Biochemist: The target is a DUF4279 domain-containing protein from Acinetobacter rudis, or possibly one domain of it.
Target sequence: MSFERSNDYLMEIEFCLNQSNELNSQMLLFLNVIEKKYLNSGRCLDITSDVKSFRVSCKGIVDSDNNTIINTFFAAIKDFKTAFVDSVNKGGNVDFSIYLWLLKASDTPQIDFNLERVQLLGEIGANLSFVVYTYDPE
Starting binder, a 92-residue minibinder: SKENEELAELIKESLKGIVSEPNIHVKINGSVKVFVPIPYDEEKIEEVKEALQRIKDTGKYLVDTTVYDFPLGKALISIWALKRSEGSLSSS

Backbone model:
Amino acid sequence: MSFERSNDYLMEIEFCLNQSNELNSQMLLFLNVIEKKYLNSGRCLDITSDVKSFRVSCKGIVDSDNNTIINTFFAAIKDFKTAFVDSVNKGGNVDFSIYLWLLKASDTPQIDFNLERVQLLGEIGANLSFVVYTYDPE
Amino acid sequence: SKENEELAELIKESLKGIVSEPNIHVKINGSVKVFVPIPYDEEKIEEVKEALQRIKDTGKYLVDTTVYDFPLGKALISIWALKRSEGSLSSS
């Protein structure tokens, strides 16, 4: 996927699960549900999976709509919380990640993690990861 | 932990001679995230994609690659990879 030049910043959002057991029916339903939520919004998700792992990502986020995109992820995750809690309790890894590529001297995104988001990740036992890279075009 | 380091090193070695300093991040969940800022050059971008495709072709790893255009003739290649569970050889 290629995006136009002159982007002020670029964001990717990712939800990943990696476990030793096969993905169960609830996890597979989650992938279907979150994909449909994004199709209805006109955005595309990338979903990569095998029998024991999945990754859902929304890429190329370049506008101030990042909180709405994050809210959609959290709404879907919340509906399937028990499946993810189960995975972590059995030694699985559940990870929510935000990747930012920032151009120097650009407007920066505001990303809020309110109490509900923090509590949901904590209840699951999921990791939260921020990876920020600043790029100086000079 | 050793397996996570092996994947990061595999990616680093596969990009050696193509890009000078990929920004490699080994995550707690065992996945590896890599950012590669390079001049926008279709041949160089294709070399990176081919190197990652060889990793994907082993059937041992999930690999996802995205190319972004950036100002001033630059590109960013965003790479994510995860070692597949042993015994899982199908690609999606």
What is the site like?

Structural biologist: It is mostly a face of β-strands, mixing aromatic and charged side chains. All structures and changes in binding here are computed, not measured. Each variant alters the binder's best design so far, the incumbent, and is compared with it.

Biochemist: What does H25L+N29T do? Binder His25 touches target Val131, while Asn29 meets target Asn18, Asn93 and Asp95.

Structural biologist: Predicted affinity rises, making this the incumbent. Leu25 keeps the Val131 contact, and Thr29 retains a backbone hydrogen bond to Asn18 while reaching target Cys16. Both neighbors may prefer less polar partners.

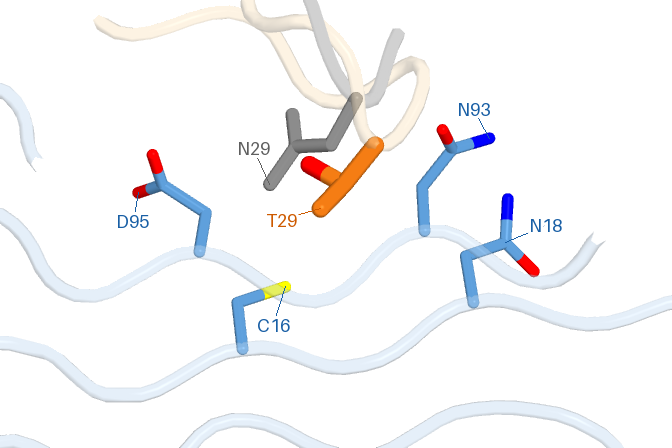
N29T beside target Cys16, Asn18, Asn93 and Asp95, with the old side chain gray, the new orange and target residues blue. Only one of the repeated predictions is pictured each time, with dashes for its possible hydrogen bonds; the text follows the consensus of the predictions, so the two can differ.

Biochemist: And K74E+R84Y+S85P? Binder Lys74 forms a salt bridge with target Asp136, Arg84 grazes target Asp50, and Ser85 bonds to Asp50 through its backbone.

Structural biologist: It comes out far behind in the prediction. The salt bridge goes and Pro85 disengages. An acid near Asp136 may be repelled, and proline has no backbone NH to donate.

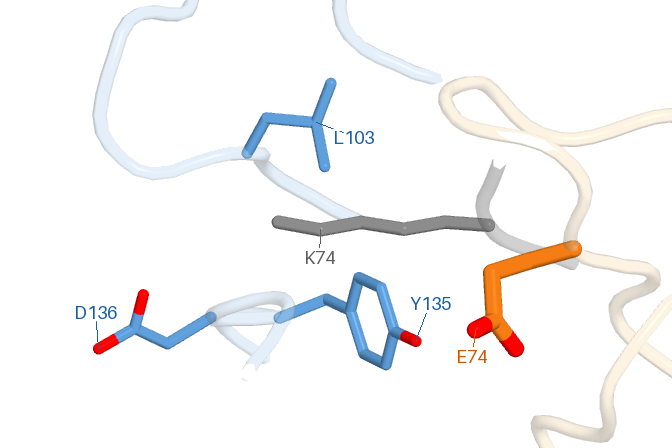
K74E with target Leu103, Tyr135 and Asp136.

Biochemist: In N23Y+Y68E+R84H, binder Asn23 and Arg84 have only glancing contacts, while Tyr68 lies against target Leu10, Lys59, Gly60 and Trp101 and hydrogen-bonds to Glu12.

Structural biologist: The calculation strongly disfavors it and finds no reliable placement. Replacing a well-surrounded ring with an acid beside target Glu12 is a plausible cause.

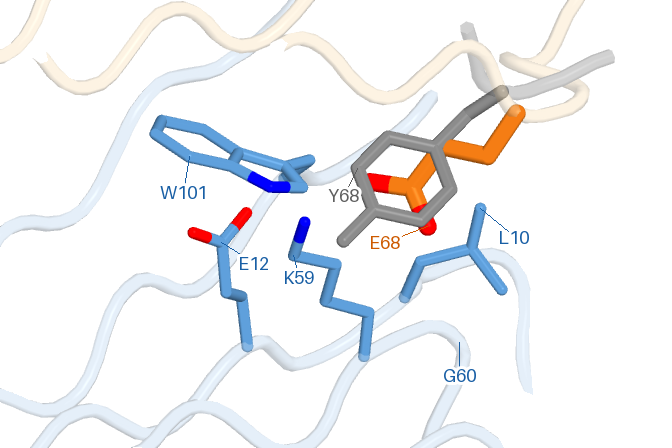
Y68E, overlaid on the earlier pose, with target Leu10, Glu12, Lys59, Gly60 and Trp101.

Biochemist: What about N23I+L25P+V26I? Binder Asn23 brushes target Tyr133, Leu25 touches target Val131, and Val26 has no lasting partner.

Structural biologist: It is a much poorer predicted binder. Ile26 takes over Val131, and binder Lys27 loses its hydrogen bonds to target Ser97 and Tyr99. Proline probably distorts the strand.

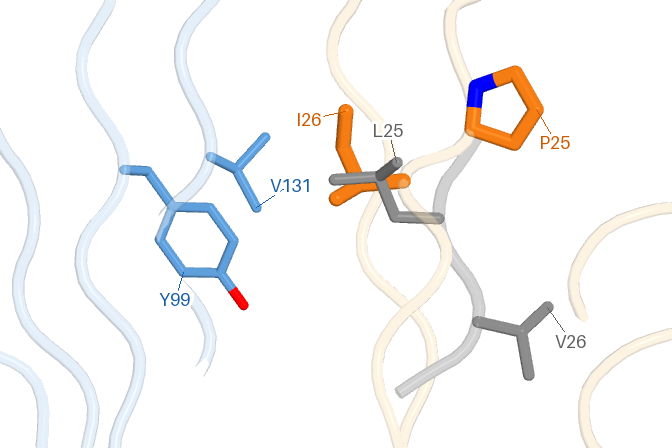
L25P+V26I with target Tyr99 and Val131, the old binder overlaid on the new pose.

Biochemist: Take D64N+R84M. Binder Asp64 pairs with target Arg55 and Lys59 but sits near Asp46; Arg84 skims target Asp50.

Structural biologist: Predicted affinity is about level, so the incumbent stays. The pose shifts, and Asn64 hydrogen-bonds to target Asp46, Thr48 and Arg55. Relief from repulsion may offset the lost salt bridges.

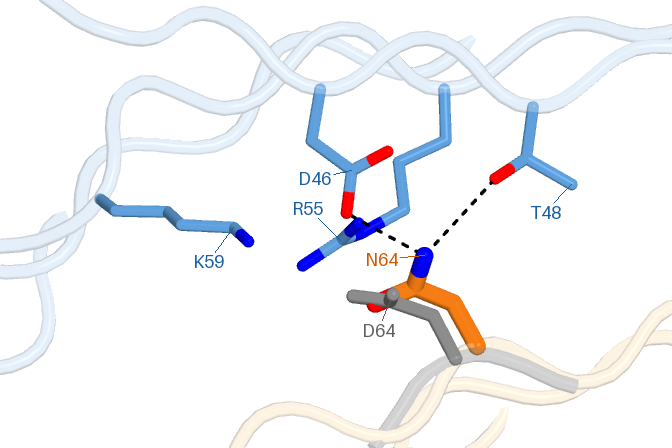
D64N with target Asp46, Thr48, Arg55 and Lys59.

Biochemist: How does K27A+F70Y fare? Binder Lys27 hydrogen-bonds to target Ser97, Tyr99 and Ser129; Phe70 rests against target Leu10, Trp101 and Tyr135.

Structural biologist: Predicted affinity falls sharply. Alanine cannot make those bonds, a likely cost, though Tyr70 also moves from Leu10 and Trp101 toward target Phe3 and Leu103.

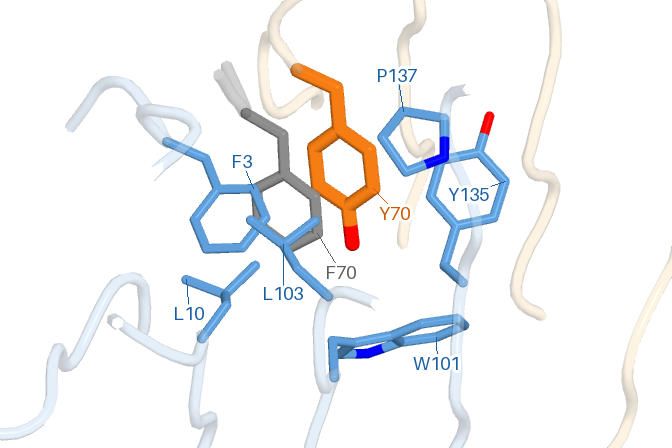
F70Y with target Phe3, Leu10, Trp101, Leu103, Tyr135 and Pro137.

Biochemist: And I28R+T29Q+K33Y? Binder Ile28 touches target Asn93 and Asn127, Thr29 sits by target Cys16, and Lys33 bridges target Glu12 and Glu14.

Structural biologist: This lands far behind in the prediction, without a trustworthy pose. Tyrosine cannot balance those acids, and longer side chains may crowd the loop.

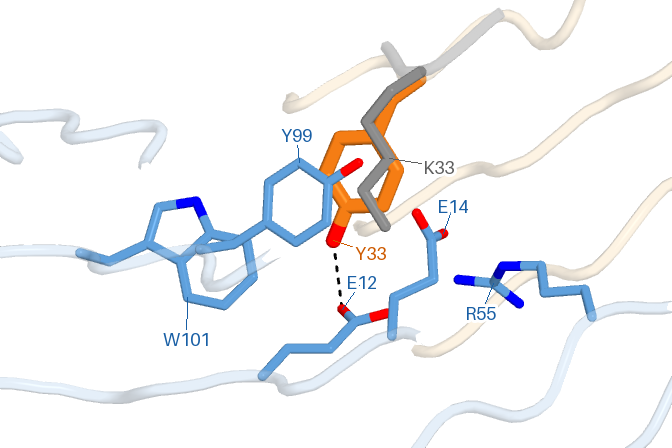
K33Y with target Glu12, Glu14, Arg55, Tyr99 and Trp101.

Biochemist: I28S+K33R+P37L+W80Y revisits binder Ile28 and Lys33. It also replaces Pro37, against target Tyr133 and Tyr135, and Trp80, against target Thr48 and Arg55.

Structural biologist: The calculation disfavors it. Arg33 preserves the salt bridges, but Leu37 loses Tyr133, Tyr80 loses Thr48, and Ser28 leaves Asn93. Thinner packing may be responsible.

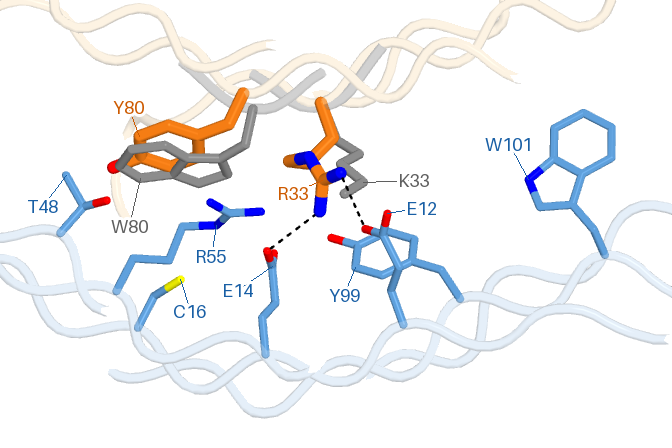
K33R+W80Y with target Glu12, Glu14, Cys16, Thr48, Arg55, Tyr99 and Trp101.

Biochemist: What of T29S+F35M+D64E+S90N? Binder Thr29 touches target Cys16, Phe35 meets target Trp101 and Tyr133, Asp64 has its salt bridges, and Ser90 is unengaged.

Structural biologist: Predicted affinity drops a long way. Ser29 loses Cys16, and flexible Met35 may fit the target's rings less snugly. Glu64 loses the salt bridges, but so did Asn64 without net harm.

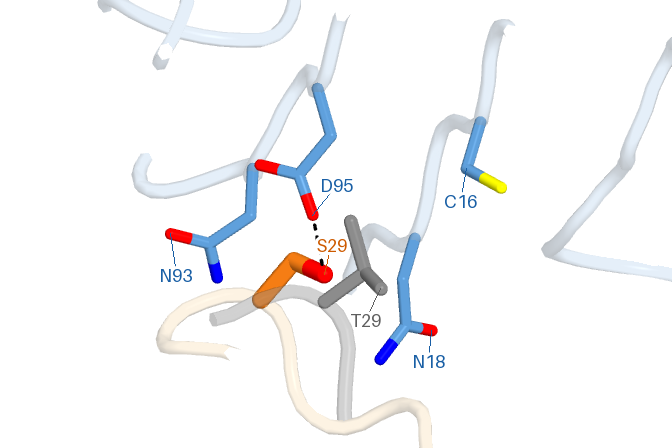
T29S with target Cys16, Asn18, Asn93 and Asp95.

Biochemist: Then N23V+D64Y, replacing binder Asn23 at the edge of target Tyr133, and Asp64 beside target Arg55 and Lys59?

Structural biologist: It is a poorer predicted binder. Val23 reaches target Trp101, and Tyr64 hydrogen-bonds to target Asp50 and Ser53. However, the pose shifts, perhaps to accommodate the ring, and binder Ile28 and Thr29 lose contacts.

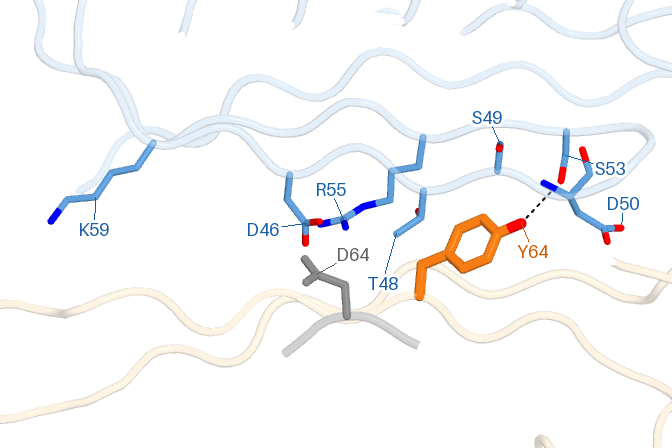
D64Y with target Asp46, Thr48, Ser49, Asp50, Ser53, Arg55 and Lys59.

Biochemist: In F35L+L76V, both original binder residues touch target Trp101, and Phe35 also touches Tyr133.

Structural biologist: The pair is heavily disfavored by the calculation. Both still reach Trp101, and Val76 adds target Tyr135, but Leu35 loses Tyr133. Smaller side chains probably underfill this aromatic patch.

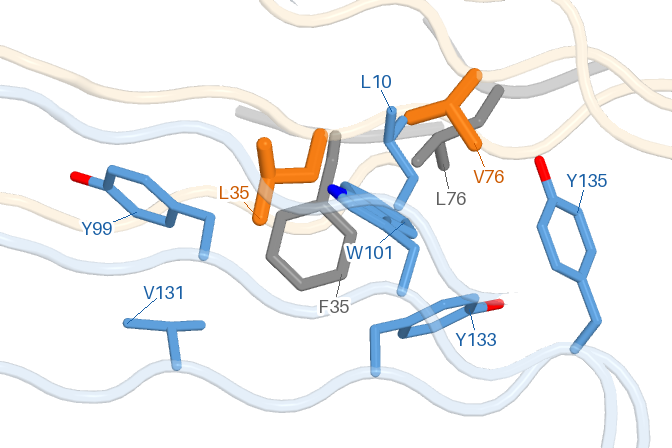
F35L+L76V with target Leu10, Tyr99, Trp101, Val131, Tyr133 and Tyr135.

Biochemist: And D69E+F70L+K74R+L82K? Binder Asp69 has no partner, Phe70 and Lys74 both meet target Tyr135, and Leu82 grazes target Asn18 and Ser53.

Structural biologist: It comes out ahead in the prediction and becomes the incumbent. Leu70 and Arg74 both hold onto Tyr135, although the salt bridge to target Asp136 goes. Lys82 forms a new one with target Asp50, a plausible contributor, but no change is isolated.

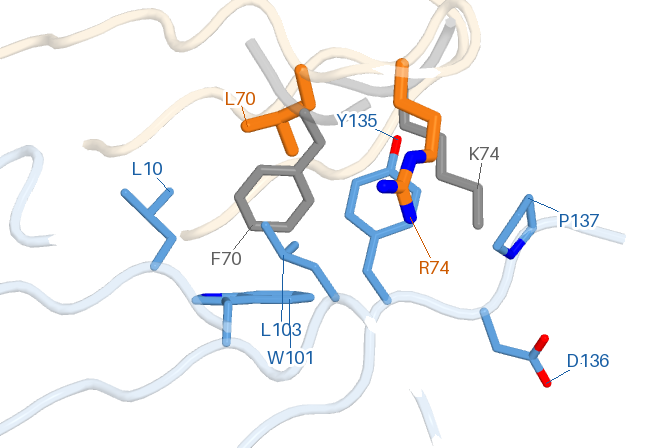
F70L+K74R with target Leu10, Trp101, Leu103, Tyr135, Asp136 and Pro137.

Biochemist: What happens with S85A+S91N? Binder Ser85 bonds to target Asp50 through side chain and backbone; Ser91 makes no stable contact.

Structural biologist: The prediction is essentially unchanged, and so is the incumbent. Ala85 keeps the backbone bond and touches target Lys52 as before, suggesting the hydroxyl is dispensable.

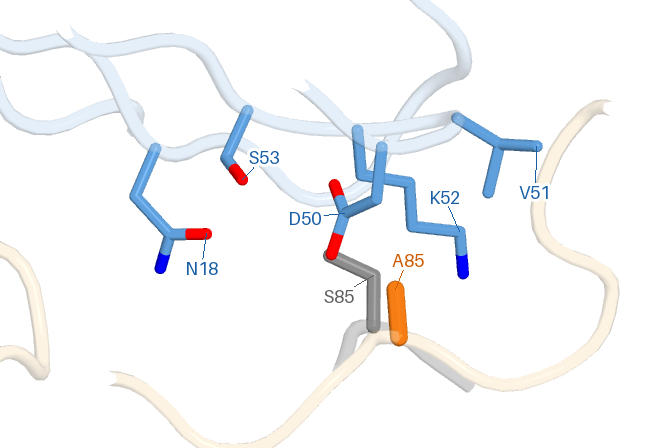
S85A with target Asn18, Asp50, Val51, Lys52 and Ser53.

Biochemist: N4A+I38L+S85A repeats that change beside target Asp50. Binder Asn4 is in a helix, without target contact, and Ile38's backbone bonds to target Tyr135.

Structural biologist: The calculation favors it, giving a new incumbent. Leu38 and Ala85 keep their backbone bonds, while binder Leu25 gains target Tyr99 and Ile28 bonds to target Asn93. The changed residues' own contacts don't explain the gain.

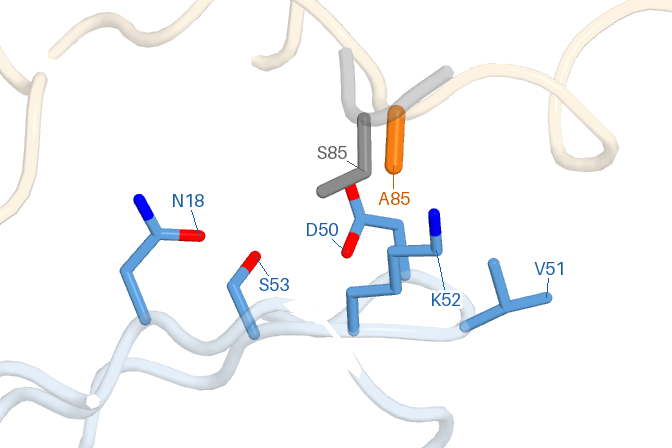
S85A alongside target Asn18, Asp50, Val51, Lys52 and Ser53.

Biochemist: How about L70M+K82N+K83H? Binder Leu70 touches target Phe3 and Tyr135, Lys82 pairs with target Asp50, and Lys83 only brushes it.

Structural biologist: Predicted affinity falls steeply. Met70 swaps Phe3 for target Leu10 and Leu103, and Asn82 cannot form the salt bridge. That fits a role for positive charge beside Asp50.

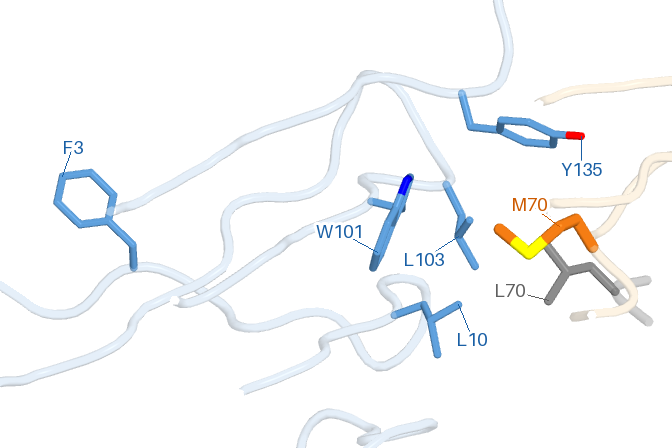
L70M with target Phe3, Leu10, Trp101, Leu103 and Tyr135.

Biochemist: And L25F+E69H+E86A? Binder Leu25 lies against target Tyr99 and Val131, Glu69 now touches target Ser2, and Glu86 is unengaged.

Structural biologist: It comes out behind in the prediction. His69 leaves Ser2, Phe25 loses Tyr99, and binder Phe35 loses target Tyr133. The added ring may disturb neighboring packing.

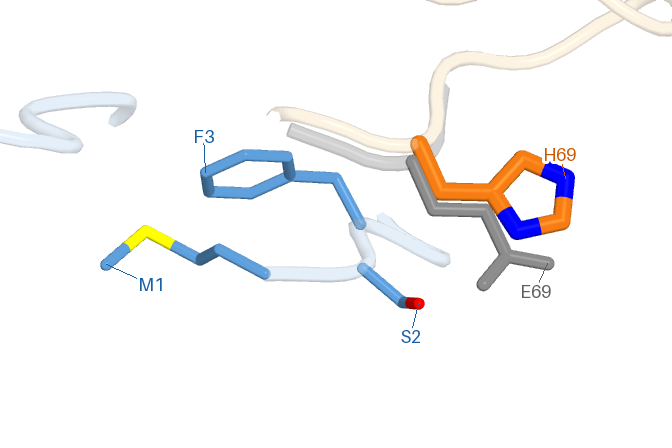
E69H with target Met1, Ser2 and Phe3.

Biochemist: What about P37R+Y68I+L76M? Binder Pro37 and Leu76 touch target Trp101, while Tyr68 nestles among target Met1, Phe3 and Leu10 and hydrogen-bonds to Glu12 and Gly60.

Structural biologist: That is a far poorer predicted binder. Met76 keeps Trp101, Arg37 trades its packing for a salt bridge with target Asp136, and Ile68 retains only Leu10. Losing the tyrosine's ring and hydroxyl is probably costly.

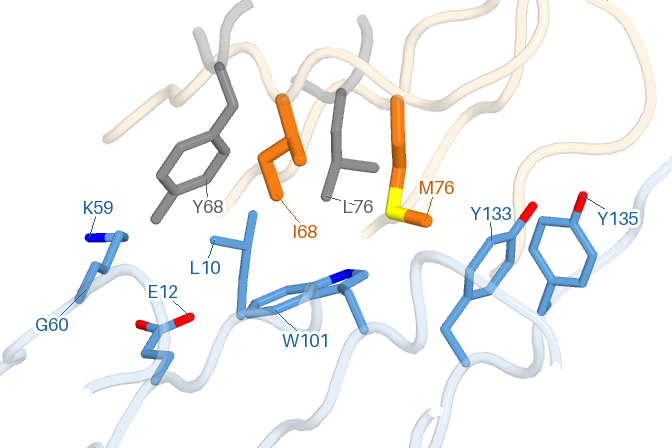
Y68I+L76M with target Leu10, Glu12, Lys59, Gly60, Trp101, Tyr133 and Tyr135.

Biochemist: Which design is best overall?

Structural biologist: The one carrying N4A+H25L+N29T+I38L+D69E+F70L+K74R+L82K+S85A. It is a far better predicted binder than the start, with a confidently modelled interface.
Final sequence: SKEAEELAELIKESLKGIVSEPNILVKITGSVKVFVPLPYDEEKIEEVKEALQRIKDTGKYLVDTTVYELPLGRALISIWAKKRAEGSLSSS

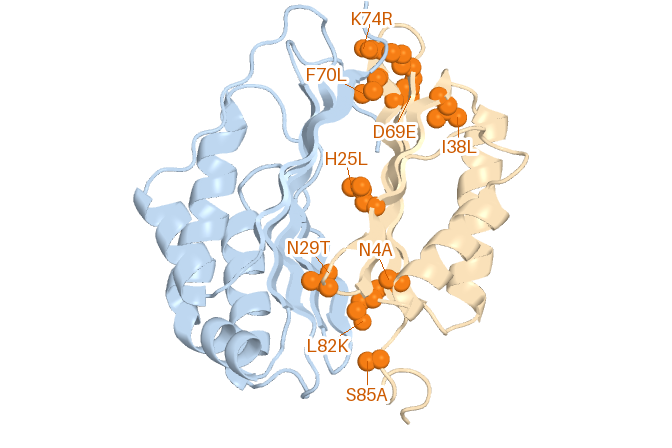
The final complex, target pale blue and binder pale orange, with side chains that differ from the start as orange spheres.

Biochemist: So what does this target want?

Structural biologist: Changes came in groups, so individual preferences are inferred. The predictions favor covering the target's aromatic patch, from Tyr99 and Trp101 to Tyr133 and Tyr135, with binder Leu25, Phe35, Pro37, Leu70 and Leu76. Binder Tyr68 supplies a ring for target Leu10 and a hydroxyl for Glu12, while Thr29 suits target Cys16 and Trp80 covers target Thr48 and Arg55.

They also favor positive binder side chains: Lys27 by target Ser97 and Tyr99, Lys33 by target Glu12 and Glu14, Arg74 by target Tyr135, and Lys82 by target Asp50. Binder position 64 appears to accept aspartate or asparagine. The calculations argue against proline at binder 25 or 85, acids at 68 or 74, bulk at 64, and giving up the rings at 35 and 68.